The starting design is an 89-residue minibinder that lays a sheet and an adjoining helix across its target, an Immunity protein 30 domain-containing protein from Bacillaceae. All structures and binding outcomes here are computed predictions, not laboratory measurements.

Target sequence: MIDNFRDFILEGKYYEAKQYAKNLSIDELDGELTEIAFNQPSISIYTFVISLIVEEEKIELHEIAFDMLVNPLCHIEGAYHSSLYHARRCIDLADQSMIAEYLSHLLFLHDVPDKVVSKTEAIATANKILEMDPNSEIAKEFIERH

Starting binder: GRAFGYEYEAEIIPVREDPEEGRTLAEVRLRVRDPEGVERTYYLGVLFDERGEIVSSQLAARSARKYRVSLREARELMEMISAEYRRMQ

Backbone model:
């Protein structure tokens, strides 16, 4: 079954892949897709996640897409720019209790060599995180480096 | 490898360098097994400096859904990754 799931995704047979995916929790789906992508990095895996988002836009699917584009698909042209899109969707869809955590993704996207988030935006973001969570280690460390 | 009472295996794939800042971006798969045999797998993008220290990562300890590790656990995971990276140098 899992080998069939992997093969369906890699071959673009998404209807078949979705029949298997219906039986997975979101965390199981995340883990299985990420494992497939790490072992055989292919754009078809990301596109499968997009096909799920098109059916129902859930913040968790955007988070899976963001994570996958940053690792293990970051070698694909445009991956960090695409991950920025998903990171911003996570922020827009987040409950107040989670906004600071999703904002932290933008700090990483400044640090990557492509620097798809500008220094100006990243500093503003780190300060916003600290206003919401004064004990944020990631935001403190970011400010200290910049 | 072994550290902090765990067995671990880190696969680190350098994918990009930033020579101006002296950094290497890598894709990491970290498998950690506790003494009871429970295995967890972490997938992380990690930036290393020229000394092999981690200067930035997407460690999902800050994601409510994905990993939910304490600050101490996050530091331990980063040390496992750093140790493997330096060994590769």

The binder's second, third and fourth strands cover target Phe38, Asn71 and the loops carrying Cys74 and Pro113. Its first helix rests on target Phe108 and offers positive charges to an acidic patch around Asp30 and Asp67. Each mutant is built on, and compared with, the best design so far, called the template.

## D18L

What does D18L, on the binder's second strand, do? Predicted affinity rises, and this mutant becomes the template. Both side chains lie against target Pro113, but the pose shifts, and binder Leu47 now reaches that proline too. Leucine probably suits the nonpolar ring better than a charged aspartate does.

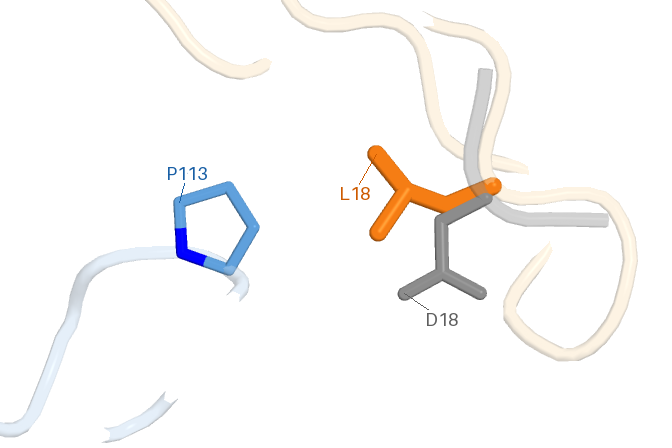
D18L beside target Pro113, with the old binder laid onto the new pose, the old side chain gray, the new one orange and the target blue. In every panel, a dashed line is a polar contact in that particular model; the text counts only contacts that most of the models share.

## Y43I and K66G

What happens with Y43I on the fourth strand and K66G in the first helix? Predicted affinity falls sharply. Binder Tyr43 covered target Thr34, Glu35 and Phe38 and hydrogen-bonded to Glu35, whereas isoleucine finds no lasting partner. Glycine gives up the salt bridge from binder Lys66 to target Asp67, and the binder sits differently. Either loss could be responsible.

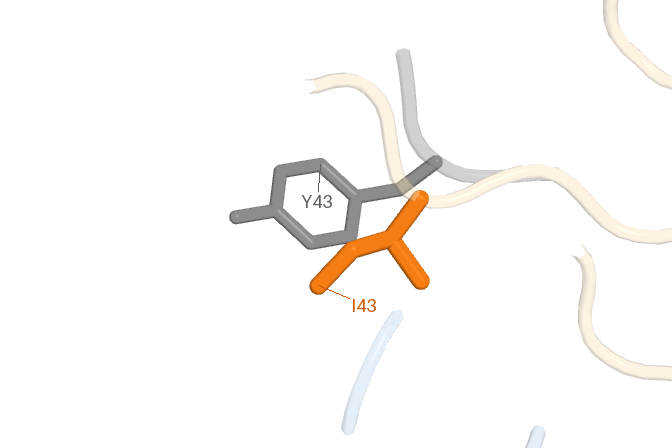
Y43I, with the old binder laid onto the new pose.

## R16N

How does R16N, on the second strand, fare? It brings a large fall in predicted affinity. Binder Arg16 formed a salt bridge with target Asp114, while asparagine only grazes target Pro113. A short, neutral side chain apparently cannot stand in for that charge pair.

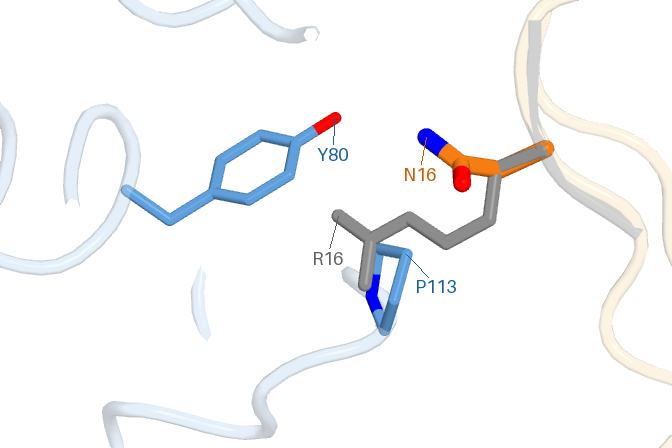
R16N with target Tyr80 and Pro113.

## E27D and S57N

What comes of E27D on the third strand with S57N in the first helix? Predicted affinity falls. Binder Glu27 hydrogen-bonded to the backbone of target Cys74; the shorter aspartate bonds to target Asn71 instead. Binder position 57 has only marginal contact either way, so lost reach at 27 is the likelier cause, though the pair leaves this open.

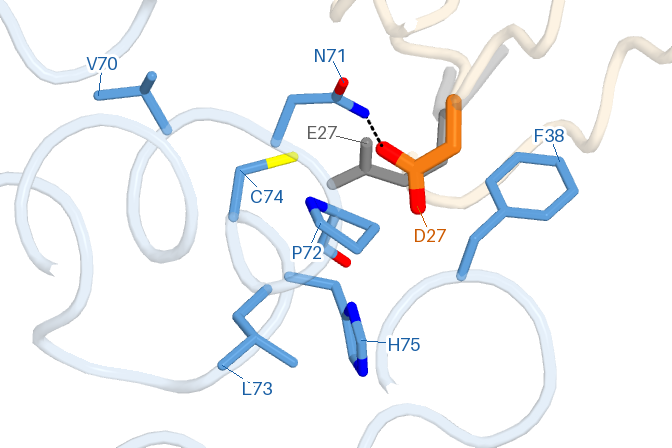
E27D among target Phe38, Asn71, Pro72 and Cys74.

## R29I

Which way does R29I, on the third strand, move the prediction? Predicted affinity falls steeply. Binder Arg29 lay against target Phe38 while its tip formed a salt bridge with Glu35 and a hydrogen bond with Asn39. Isoleucine keeps only the Phe38 contact, suggesting that the polar residues beside this ring need a partner too.

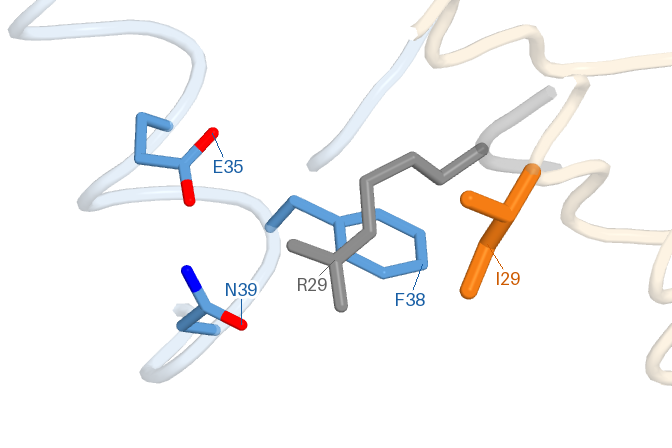
R29I with target Glu35, Phe38 and Asn39.

## G45Q

What if G45Q adds a side chain to the fourth strand? The result is a fall in predicted affinity. Glycine hardly met target Val70 and Asn71, whereas glutamine rests on Asn71 and hydrogen-bonds to target Tyr80 and the Val70 backbone. However, binder Val15, Leu25 and Glu27 lose contacts with target Cys74 and His75. Making room for glutamine may cost more than its bonds repay.

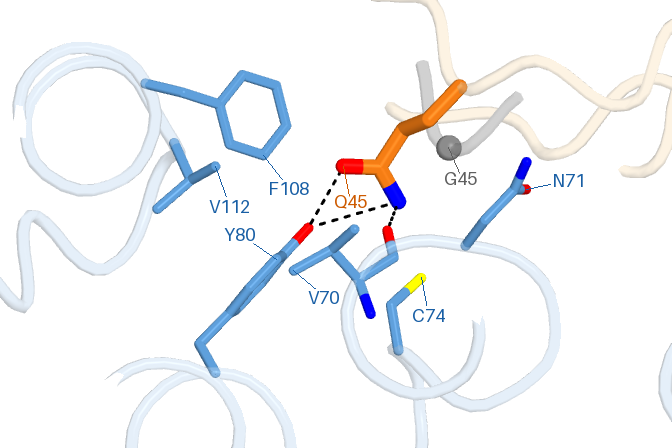
G45Q among target Val70, Asn71 and Tyr80.

## R16I

How does the second strand take R16I? Predicted affinity falls far below the template's. Isoleucine settles against target Tyr80 and Pro113, but the arginine's salt bridge to Asp114 is gone. The added nonpolar contact seems a poor exchange for it.

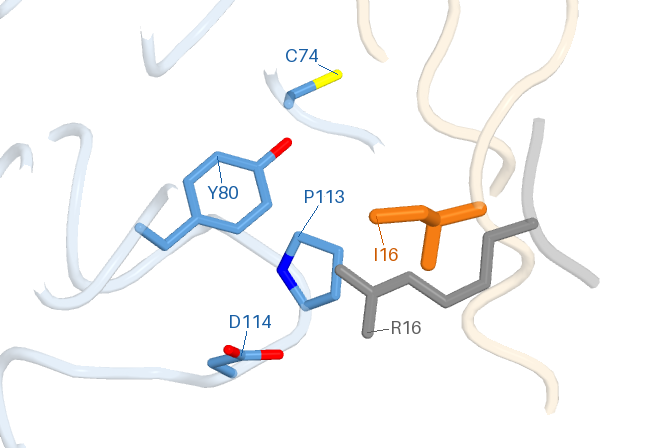
R16I with target Tyr80, Pro113 and Asp114.

## R16H

And what about R16H at the same position? Again the fall in predicted affinity is large. Histidine touches target Tyr80 and Pro113 and hydrogen-bonds to the Cys74 backbone, but it is mostly uncharged at neutral pH. Asparagine, isoleucine and histidine all lose the bridge to target Asp114, which points to a need for positive charge and reach.

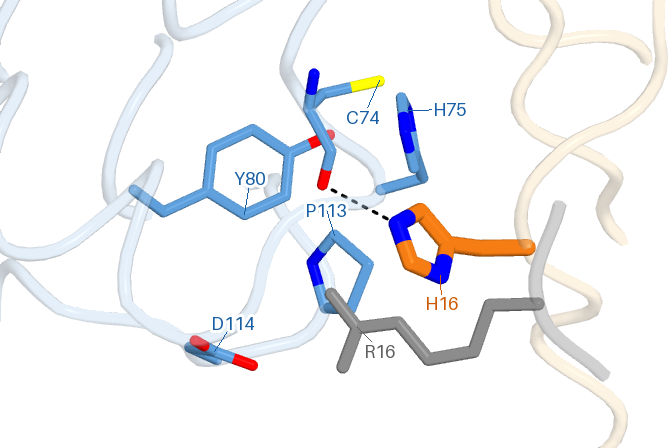
R16H with target Cys74, Tyr80, Pro113 and Asp114.

## E27F

What follows when E27F puts a ring on the third strand? Predicted affinity falls a long way. Phenylalanine meets target Phe38, Asn71 and Pro72 but cannot make the glutamate's hydrogen bond to the Cys74 backbone. The pose shifts, and binder Arg29 loses its bond to target Asn39. This site appears to call for a hydrogen-bonding tip.

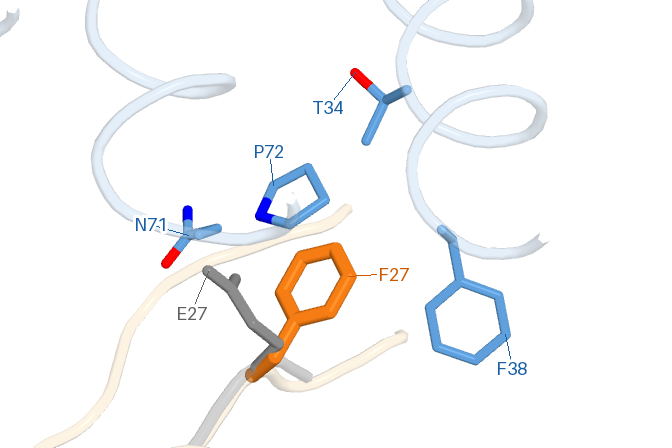
E27F with target Thr34, Phe38, Asn71 and Pro72.

## R29F and Y43R

How do R29F and Y43R, on neighboring strands, behave together? Predicted affinity falls sharply. Binder Arg29 and Tyr43 both engaged target Glu35 and Phe38. The mutant cannot be placed reliably on the target, so there are no new contacts to interpret and no way to divide the blame.

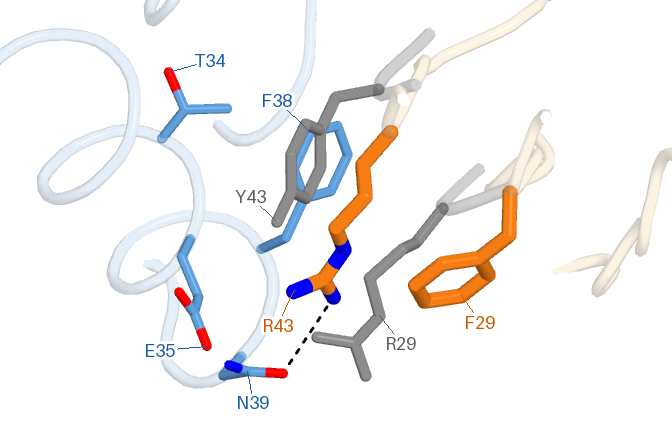
R29F and Y43R with target Thr34, Glu35, Phe38 and Asn39.

## Q58N and R62M

What is the effect of Q58N with R62M, both in the first helix? There is a fall in predicted affinity. Binder Gln58 spanned target Leu107, Phe108 and Asp111, while the shorter asparagine reaches only Phe108. Methionine lies against target Phe66 and Asp67 but lacks the arginine's salt bridge to Asp67 and its contact with Phe108. Lost reach, lost charge or both may matter.

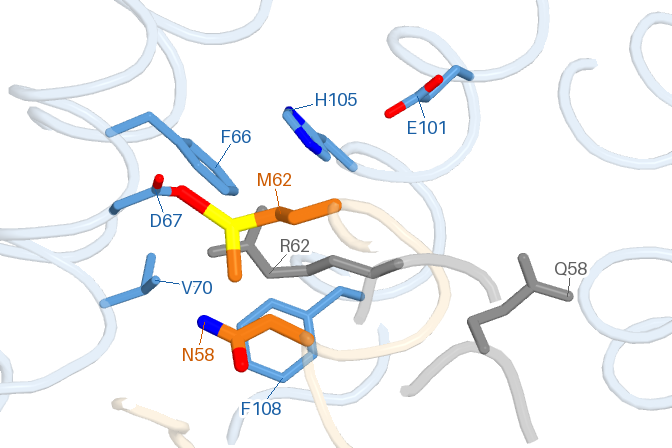
Q58N and R62M with target Phe66, Asp67 and Phe108.

## L59F

What does L59F do in the first helix? Predicted affinity rises, and the replacement joins D18L in the template. Leucine touched target Phe108; phenylalanine keeps that contact and extends to Val112, plausibly covering more of this nonpolar patch. Elsewhere, binder Arg75 gains a salt bridge to target Glu137.

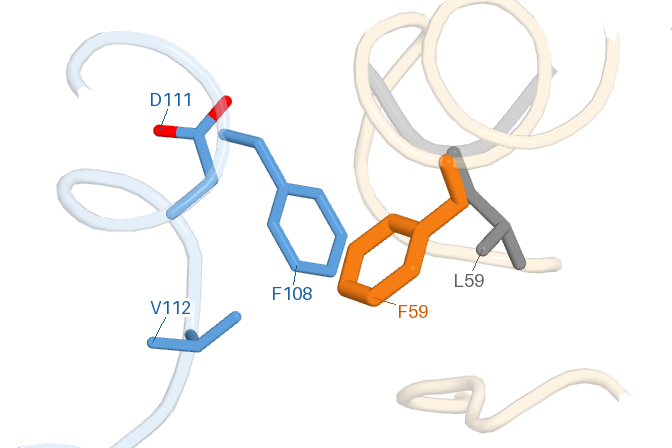
L59F with target Phe108, Asp111 and Val112.

## E11P

How does E11P, on the second strand, turn out? Predicted affinity falls steeply. Glutamate only brushed target Phe38 and proline has no stable contact, so direct interactions explain little. Proline lacks the backbone hydrogen used in strand pairing and may distort the sheet. Consistent with that, the pose shifts and binder Arg29 loses its bond to target Asn39.

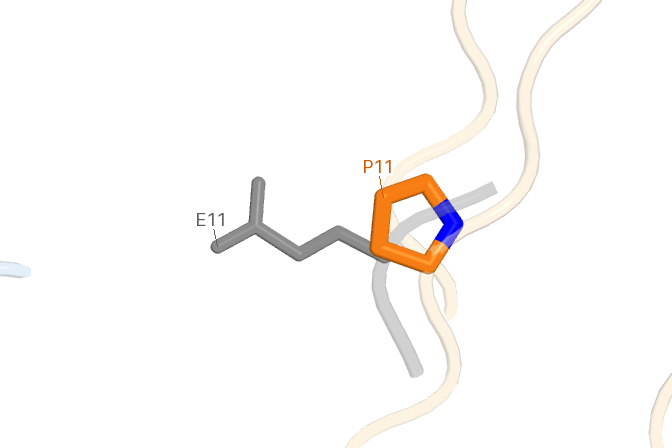
E11P, with the old binder laid onto the new pose.

## Y43R and F59L

What if Y43R on the fourth strand accompanies F59L, a return to leucine in the helix? A large fall in predicted affinity follows. Binder Tyr43 covered target Thr34, Glu35 and Phe38, and binder Phe59 covered target Phe108 and Val112; the mutant has no dependable pose. Every mutant lacking Tyr43 has fared badly, which suggests it matters, although none changes it alone.

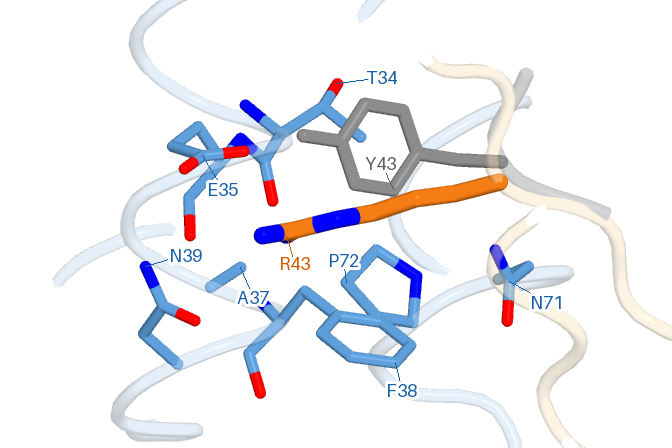
Y43R laid onto the earlier pose, near target Thr34, Glu35 and Phe38.

## Q58S

Where does Q58S, in the first helix, lead? Predicted affinity falls. Serine keeps target Phe108 and gains a hydrogen bond to Asn71, but gives up the glutamine's contacts with Leu107 and Asp111. Binder Ser56 and Ser57 also lose hydrogen bonds to the target. Glutamine's length seems useful here, as the mutant carrying asparagine also suggested.

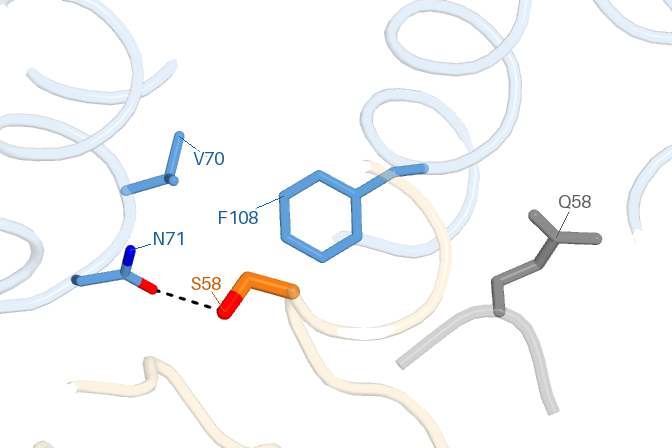
Q58S with target Val70, Asn71 and Phe108.

## R29L

How does the third strand respond to R29L? Predicted affinity falls by a wide margin. No trustworthy pose emerges, so the new contacts are unknown. Like isoleucine, leucine cannot reproduce the arginine's polar bonds to target Glu35 and Asn39, a likely reason for both results.

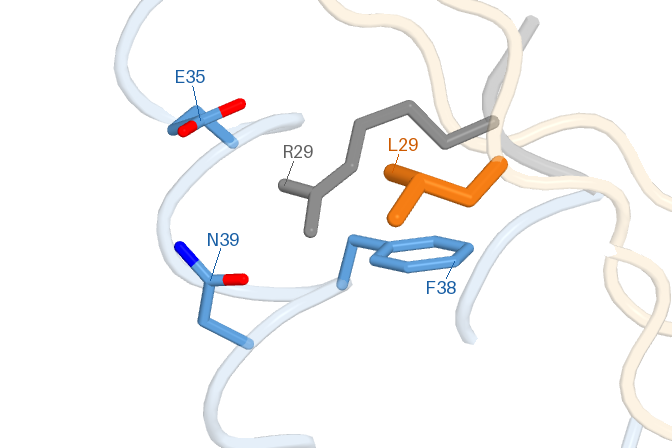
R29L laid onto the earlier pose, near target Glu35, Phe38 and Asn39.

## V15H

What does V15H bring to the second strand? Predicted affinity falls. Valine and histidine both rest against target His75, so the contacts do not explain the difference. One possibility is that valine, which favors strands, supports the local backbone better.

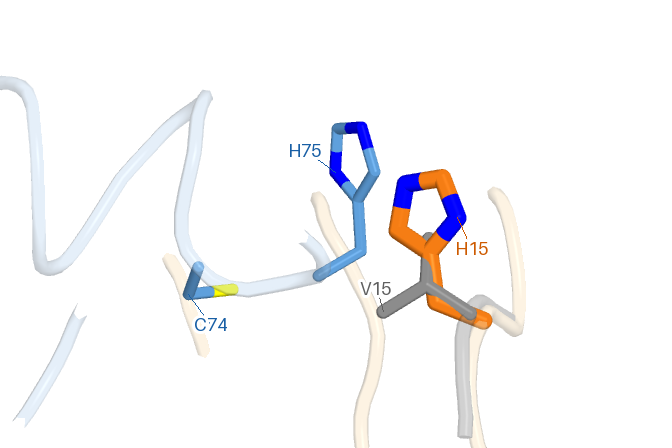
V15H with target Cys74 and His75.

## E27R and R65Q

What happens with E27R on the third strand and R65Q in the first helix? Predicted affinity rises, and both replacements enter the template. Binder Glu27 bonded to target Cys74 and His75; arginine instead hydrogen-bonds to the backbones of target Ala37, Phe38 and Pro72, and lies along Phe38, Pro41 and His75. At binder position 65, glutamine turns a simple contact with target Ser104 into a hydrogen bond. Arginine's long reach and hydrogen-bond donors plausibly suit those backbone carbonyls, but neither replacement is tested alone.

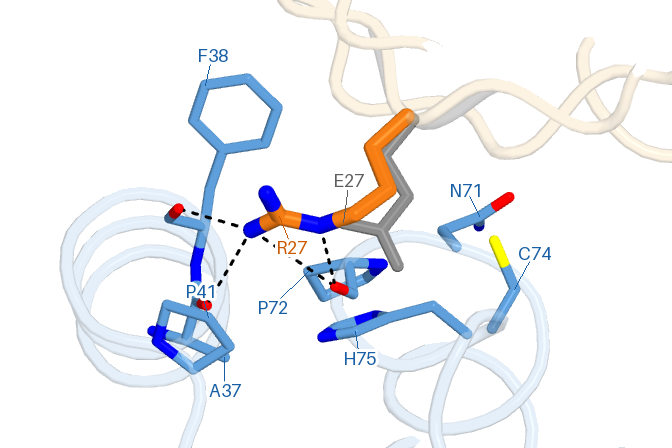
E27R among target Ala37, Phe38, Pro41, Pro72 and His75.

## L18I

How does L18I, on the second strand, compare? Predicted affinity holds about level, and the template keeps leucine. Both side chains sit against target Pro113, so nonpolar character probably matters more here than the exact branching.

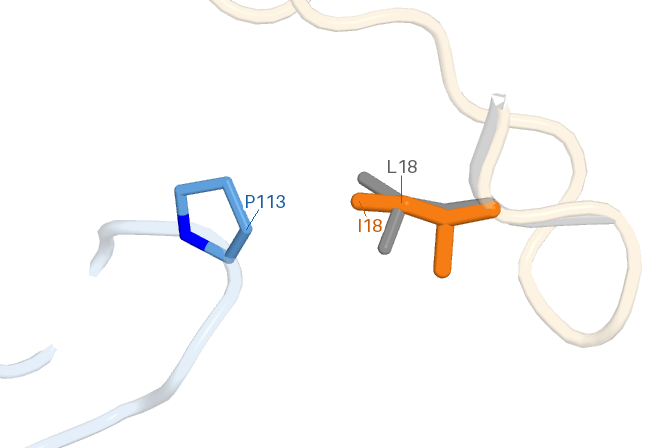
L18I beside target Pro113.

## What this target wants

The best design carries D18L, E27R, L59F and R65Q, and its predicted affinity is far above that of the start, with a confidently modelled interface.

Final binder: GRAFGYEYEAEIIPVRELPEEGRTLARVRLRVRDPEGVERTYYLGVLFDERGEIVSSQFAARSAQKYRVSLREARELMEMISAEYRRMQ

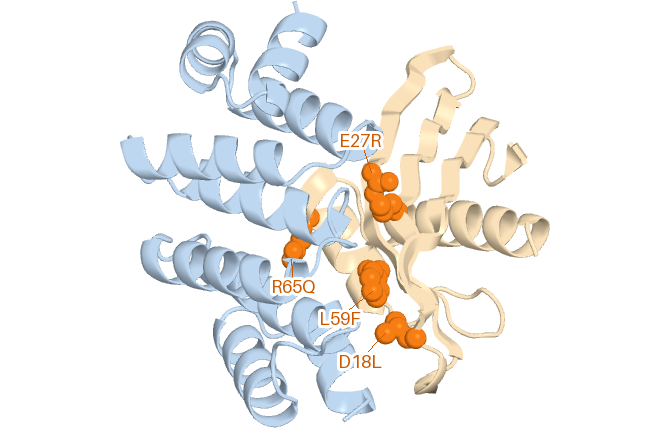
The final complex, with the target pale blue, the binder pale orange and the side chains that differ from the start as orange spheres.

Around target Phe38, the predictions favor side chains that combine a nonpolar body with a polar end. Binder Arg29 lies on the ring and bonds to target Asn39, and binder Arg27 reaches the target backbone. Binder Tyr43 covers target Thr34, Glu35 and Phe38. The evidence for Arg27 and Tyr43 comes only from paired replacements.

At the target's Pro113 and Asp114, they favor leucine or isoleucine at binder position 18 and arginine at 16 for the salt bridge. Against target His75, valine at binder position 15 is preferred to histidine. Over target Phe108, they favor phenylalanine at binder position 59 and glutamine's length at 58. Paired replacements lend weaker support to binder Arg62 facing target Asp67 and binder Gln65 facing target Ser104.

The predictions argue against neutral side chains at binder position 16, purely nonpolar ones at 27 or 29, shorter ones at 58, proline at 11, and glutamine in place of Gly45. Extra contacts alone are a poor guide, since several mutants gain them while giving up established ones, and their predicted affinity falls.